# Substitutions in a minibinder against the rice GCN5 bromodomain

Target, the bromodomain of histone acetyltransferase GCN5 from Oryza sativa subsp. japonica: TYRQQLTNLMRSLLKNMNEHPDAWPFKEPVDSRDVPDYYDIIKDPIDLKTMSKRVESEQYYVTLEMFVADMKRMFSNAKTYNSPDTIYYKCASRLESFFSNKVASQ

Starting design, a 67-residue minibinder: NRRRRARRRRRERQLRRLLRGLEEQEEFIERARRRNDPEQVELGRAIYEEIKREALDVLRKMKRDAQ

The predicted pose of the binder on its target:
């Protein structure tokens, strides 16, 4: 069915993202102990683990567009908080290109 | 000295994040080697070196701040 196909697609995309070597900064929510001002600047945080929980609930993402929006917000958050010369911004940029290619091939 | 201690603790946290990233790259490279996927081994090594350079920079800043 459409919903089963959608869930399987999102699972596959998340698997590809988590296996990518640039994913390391995005696998879990940013820890405020490590980055004390993060949640003052980023008001709508998202990460790969939270997205995985949303996919597995089968109740949150009803369209692919919702999933893609969360993924794009993850990249946008990283590019907002981090300056372009940082490893975190560069990881976000490379991972975004990878994600865009994967979505386009669907 | 409160400012110096705060900077050192911040840099220690930065270093911890980078070291976790290095561990993940080591795992990625090992998986790629087991799959006989040399392009992915090369990619993992390149990202490993990127993280290592950043970690060395953090260590240099910690040495400077301690003086």
């Amino acid at each position: 069915t459409y919903r089963q196909q959608l869930t399987n697609l999102m699972r596959s995309l998340l698997k590809n993202m988590n296996e990518h070597p640039d994913a390391w900064p995005f696998k879990e929510p940013v820890d405020s102990r490590d980055v004390p001002d993060y949640y003052d600047i980023i008001k709508d945080p998202i990460d790969l683990k939270t997205m995985s929980k949303r996919v597995e609930s089968e109740q949150y993402y009803v369209t692919l567009e919702m999933f893609v929006a969360d993924m794009k917000r993850m990249f946008s958050n990283a590019k907002t908080y981090n300056s372009p010369d940082t490893i975190y911004y560069k990881c976000a940029s490379r991972l975004e290109s990878f994600f865009s290619n994967k979505v386009a091939s669907q | 000295n409160r400012r110096r201690r705060a900077r050192r603790r911040r840099r220690e946290r930065q270093l911890r994040r980078l070291l976790r990233g290095l561990e993940e790259q080591e795992e990625f490279i090992e998986r790629a080697r087991r799959r006989n996927d040399p392009e992915q081994v090369e990619l993992g090594r390149a990202i490993y070196e990127e993280i290592k350079r950043e970690a060395l920079d953090v260590l240099r800043k910690m040495k400077r701040d301690a003086q």

The target site combined nonpolar and aromatic residues (P21, W24, I87, Y88) with charged ones (D22, K27, D34, R94). The starting binder met it with R13, R17, E24, Q25 and F28 from helix 1 and L43, I47, E50 and I51 from helix 2. All structures and outcomes were computational predictions rather than measurements.

Each trial modified the best design so far, called the reference, and was compared with it. Substitutions were carried forward only where stated. Below, target residues are labelled as such, and all others belong to the binder.

## Helix 2 and the neighbouring face of helix 1

In trial 1, predicted binding after E50K+I51V was greatly reduced. In the reference, E50 formed a salt bridge with target R94, and I51 lay against target W24 and I87. The variant could not be placed reliably. Repulsion between lysine and the target arginine was a plausible cause, but I51V may have contributed.

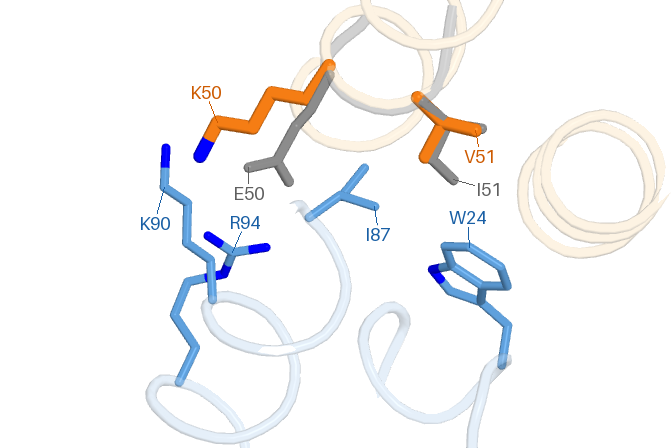
E50K+I51V near target W24, I87 and R94, with old side chains in gray, new ones in orange and target residues in blue. Dashes in these pictures mark polar contacts in a single prediction; a bond that most other predictions lack is treated as absent in the text.

The E24D+E50D variant of trial 2 was predicted to associate less readily than the reference. Both side chains stayed acidic but became shorter. On helix 1, D24 kept the salt bridge to target K27, whereas D50 only grazed target I87 and R94. E54 also replaced I51 against target I87. Charge without sufficient reach appeared inadequate, although neither substitution was isolated.

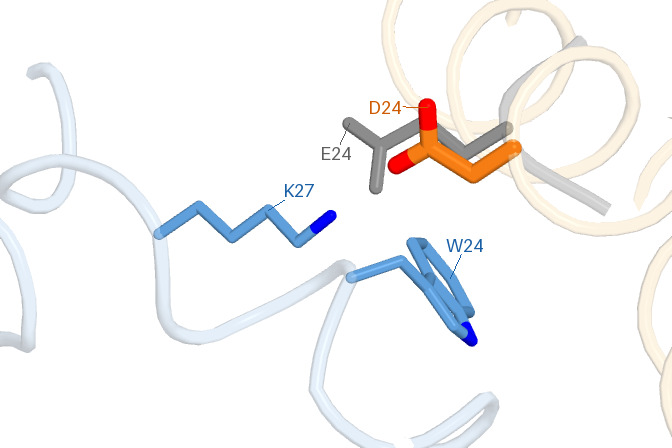
E24D beside target W24 and K27.

With R13K+I47Y in trial 3, modelled affinity fell. Position 13 exchanged a hydrogen bond to the backbone of target R33 for a salt bridge with target D34. Y47 kept the isoleucine's contacts with target P21 and D22 and added a hydrogen bond to target R94, while L43 left target P21. The new polar contacts apparently did not offset the disturbance.

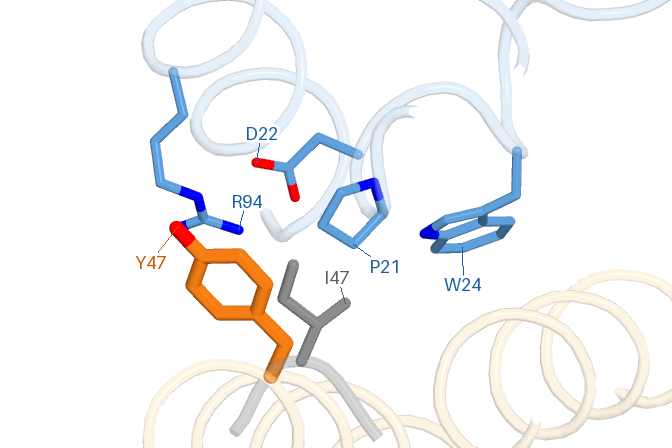
I47Y among target P21, D22, W24 and R94.

In trial 4, E50I was expected to weaken the complex severely. Isoleucine could not form the salt bridge to target R94 and scarcely reached target I87. Packing also lapsed between Q25 and target P21 and between I51 and target I87, suggesting that the glutamate helped seat both helices.

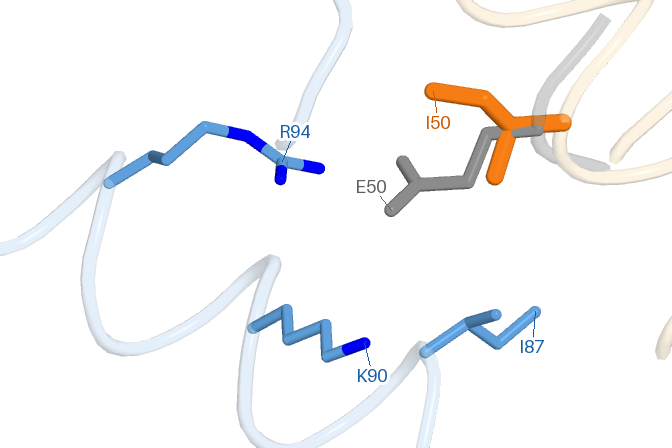
E50I with target I87, K90 and R94.

Computed binding after R17D+R20K, in trial 5, was reduced. R17 had rested against target Y88, and the shorter D17 made a hydrogen bond to it instead. Position 20, also on helix 1, made no lasting contact as either residue. Lost packing against the ring was one possible explanation.

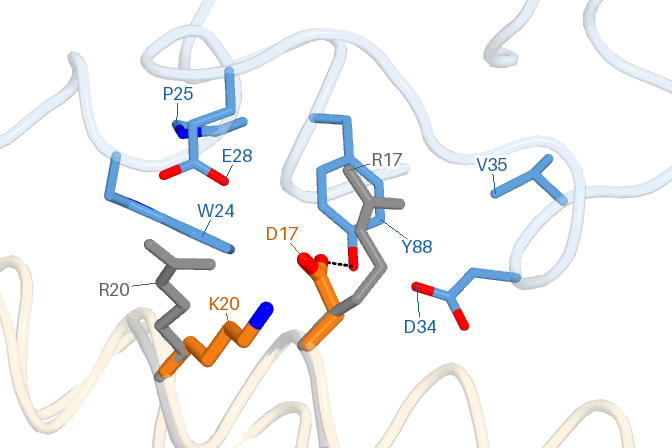
R17D+R20K near target W24, D34, V35 and Y88.

The E50Q variant of trial 6 was predicted to bind less readily. Glutamine, similar in size to glutamate, preserved packing with target I87 but met target R94 through a hydrogen bond instead of a salt bridge. This single change suggested that the negative charge itself mattered.

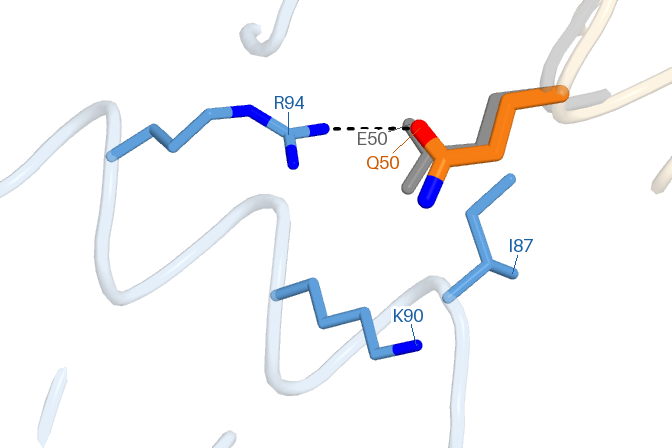
E50Q beside target I87, K90 and R94.

With F28W+E50W in trial 7, predicted affinity fell sharply. Bulky tryptophans replaced the residues that had engaged target P21, I87 and R94. No dependable bound arrangement emerged, so crowding and loss of charge remained conjectures.

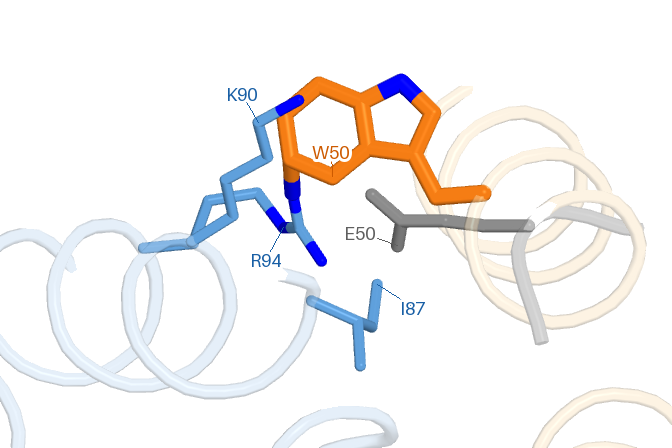
E50W and target I87, K90 and R94.

In trial 8, F28Y+E50A was expected to weaken the complex greatly. Y28 lay against target P21 as the phenylalanine had, whereas the small A50 lost the salt bridge to target R94 and only brushed target I87. This matched the other results at position 50, without excluding a cost from F28Y.

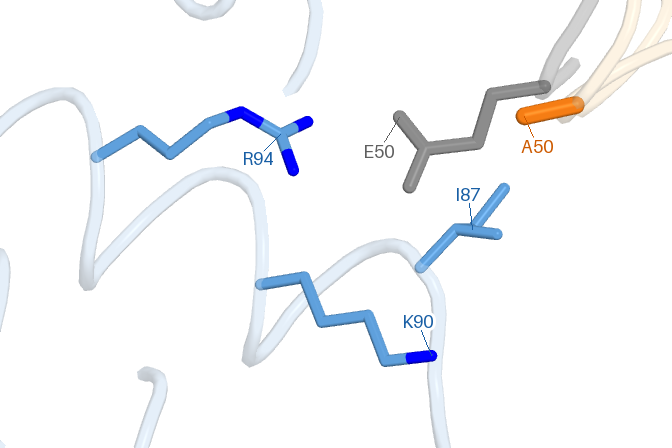
E50A near target I87, K90 and R94.

## The surface around target W24 and Y88, and its periphery

In trial 9, predicted binding after L19Y+N36G improved, and this variant became the reference. Neither position 19 on helix 1 nor position 36 in the loop held a steady target contact before or after. R17 gained packing against target D34, possibly an indirect effect, but the contacts did not explain either substitution's role.

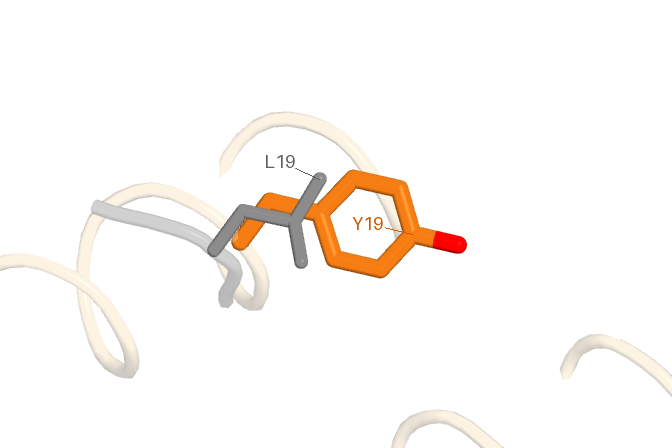
L19Y, with no target residue close enough to be drawn.

The I51L variant of trial 10 was predicted to associate far less readily than the new reference. Leucine contacted target W24 and I87 just as isoleucine had, so the contacts offered no explanation. Because these side chains differ only in branching, shape may have mattered at this helix 2 position.

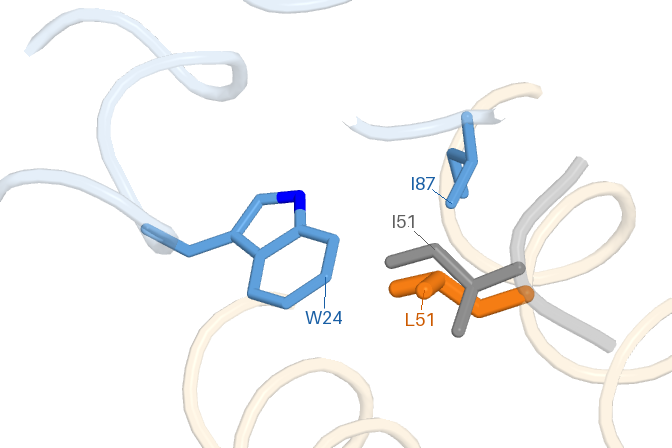
I51L against target W24 and I87.

With L18V+G21I in trial 11, modelled affinity dropped steeply. On helix 1, V18 lost the leucine's faint contacts with target W24, I87 and Y88, while I21 pressed against target W24, which glycine had only skimmed. Contacts rearranged along the helix, and R16 lost its salt bridge to target D34. Bulk at position 21 may have displaced the helix, though the two effects were not separated.

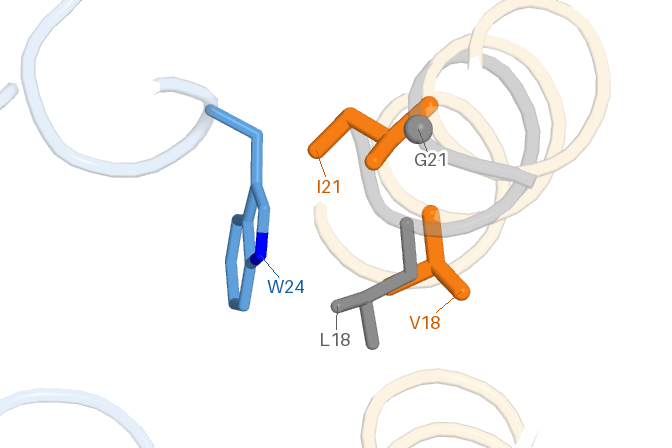
L18V+G21I near target W24, with the old binder laid onto the new pose.

In trial 12, R17Y+E24F was expected to weaken the complex. Y17 retained contact with target Y88 but lost the arginine's contacts with target D34 and V35. F24 gave up the salt bridge to target K27 and extended its packing to target H20 and P21. That wider aromatic contact apparently could not compensate for the losses.

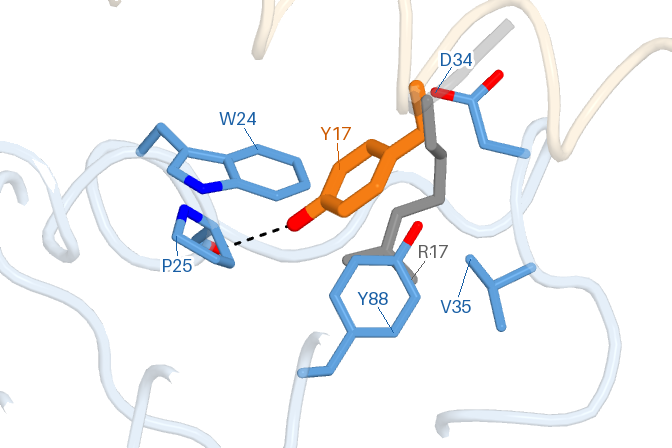
R17Y among target W24, D34, V35 and Y88.

Computed binding after L18D, in trial 13, was much reduced. Aspartate replaced the leucine's light nonpolar contacts with a hydrogen bond to target Y88, and R17 lost its packing with target D34. Stripping water from a carboxylate beside this hydrophobic patch probably cost more than the bond returned.

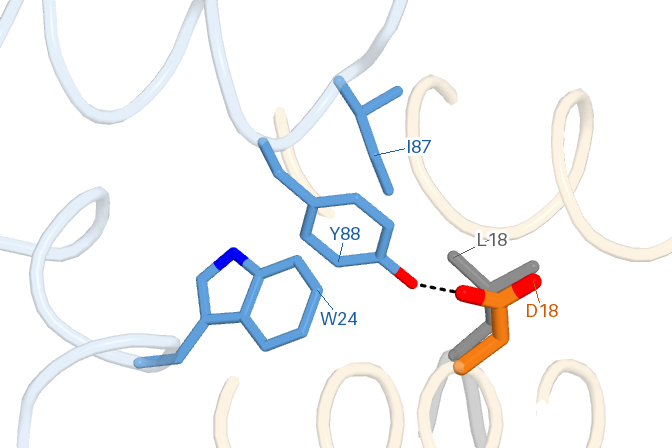
L18D beside target W24, I87 and Y88.

The R17D+L18F variant of trial 14 was predicted to bind less readily. F18 packed more fully than leucine against target W24, I87 and Y88. D17 touched and hydrogen-bonded to target Y88 but no longer reached target D34 or V35. Together with trial 5, this suggested that a short acid was poorly suited near the acidic target loop, although R17D was never tested alone.

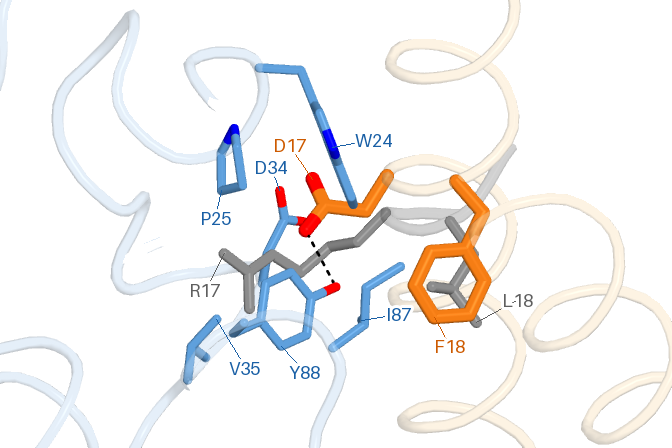
R17D+L18F with target W24, D34, V35, I87 and Y88.

## Contacts spanning target P21 to D34

With E24Q in trial 15, predicted affinity rose, and the substitution was carried forward. Q24 stayed against target W24 but lost both the packing and the salt bridge with target K27. A neutral amide may have been easier to bury beside the tryptophan, and salt bridges often contribute little when water competes for the charges. The same substitution had been unfavorable at position 50.

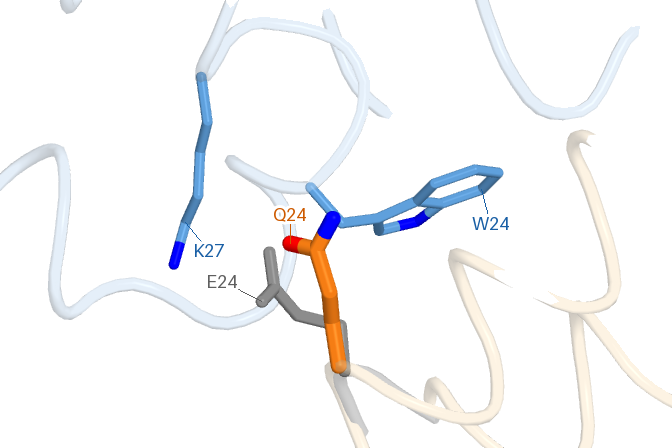
E24Q beside target W24 and K27.

In trial 16, E23R+I47V was expected to strengthen the complex, and both substitutions joined the reference. Position 23 on helix 1 had no persistent target contact with either charge. On helix 2, the smaller V47 kept contact with target P21 and withdrew from target D22. Relief of a nonpolar contact with that acid, or longer-range electrostatics from R23, could have accounted for the gain.

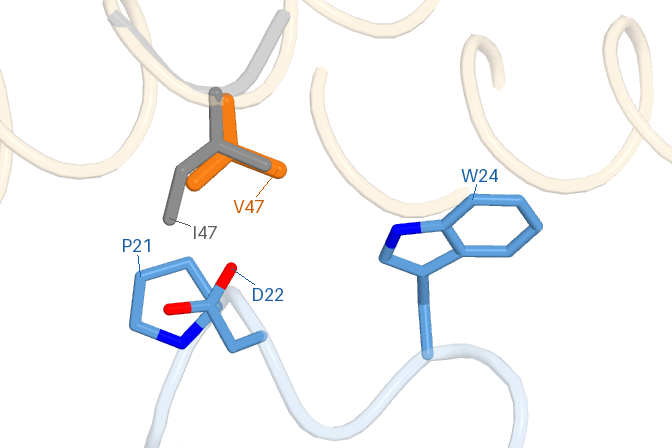
I47V near target P21, D22 and W24.

Predicted binding after I51T, in trial 17, was greatly reduced. The smaller, more polar threonine still met target I87 but lost target W24. L18 gained packing against both, apparently without replacing what the isoleucine had supplied.

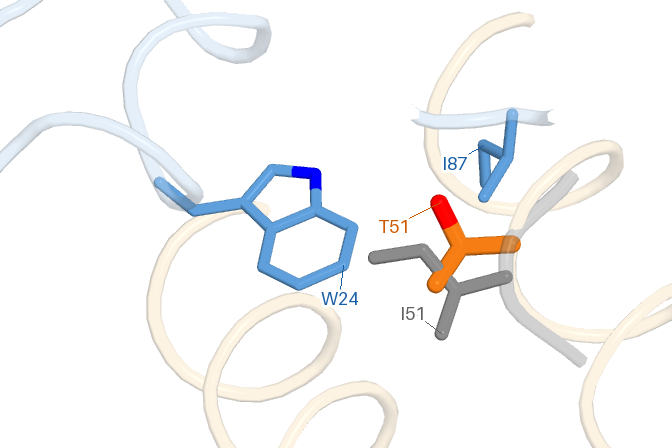
I51T with target W24 and I87.

The F28I+I51E variant of trial 18 was predicted to associate about as readily as the reference and was not adopted. E51 preserved packing with target W24 and I87 and added a hydrogen bond to the tryptophan. I28 kept target P21 and also reached target K27, while R35 gained a salt bridge with target E19. These additions may have balanced the cost of a charge at position 51.

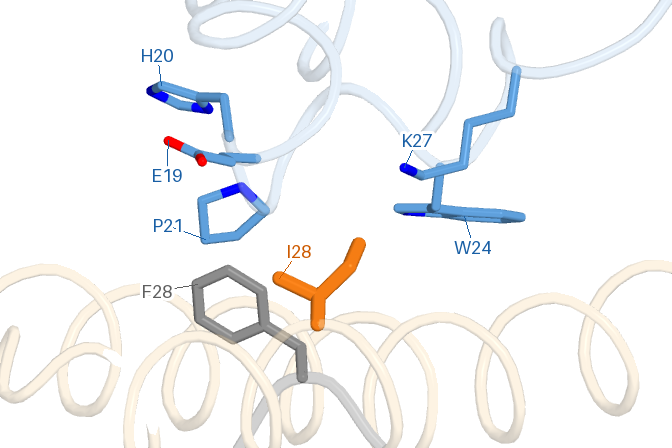
F28I among target E19, H20, P21, W24 and K27.

With R16Y in trial 19, modelled affinity fell. The helix 1 arginine had formed a salt bridge with target D34, whereas tyrosine merely lay against it. This loop residue appeared to prefer a positive partner to an aromatic one.

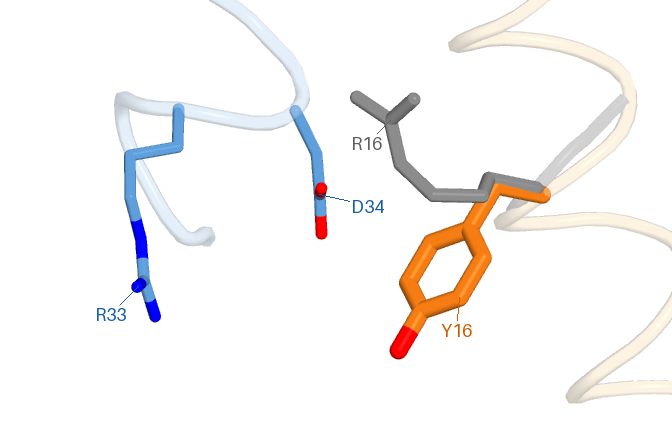
R16Y beside target R33 and D34.

## The assembled interface

The best design came from trial 16 and carried L19Y+E23R+E24Q+N36G+I47V. It was predicted to bind far better than the starting design, and its interface was modelled with confidence.

Final sequence: NRRRRARRRRRERQLRRLYRGLRQQEEFIERARRRGDPEQVELGRAVYEEIKREALDVLRKMKRDAQ

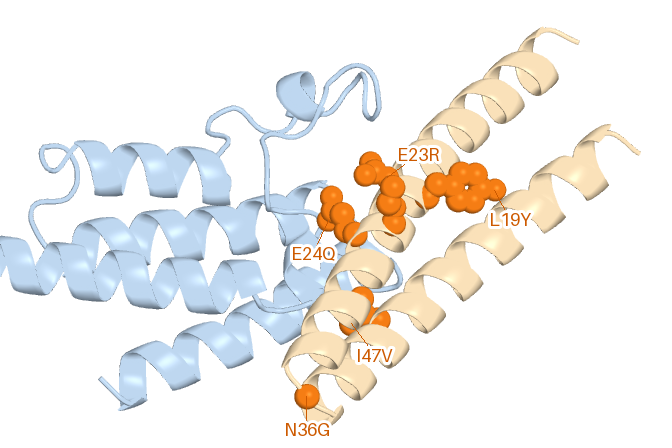
The whole final complex, with the target in pale blue, the binder in pale orange and side chains that differ from the start as orange spheres.

On helix 2, the predictions favored glutamate at position 50, with the charge and length to pair with target R94. Every variant that replaced it fared worse. They also favored isoleucine at position 51 against target W24 and I87. Leucine and threonine were very costly there, and glutamate was tolerated in its only test, alongside F28I. V47, introduced with R23, shared target P21 with Q25, F28 and L43.

On helix 1, the predictions favored neutral glutamine at position 24 beside target W24, and long, basic side chains toward the target loop. In the final model, R16 and R20 paired with target D34, R13 lay against target D34 and P36, and R17 spanned target V35 and Y88. The results argued against aspartate at position 18 and tyrosine at 16 and, from paired substitutions only, against replacing R17 or enlarging G21. Overall, the predictions favored preserving these charge pairs and closely fitted nonpolar side chains over simply adding bulk or hydrogen bonds.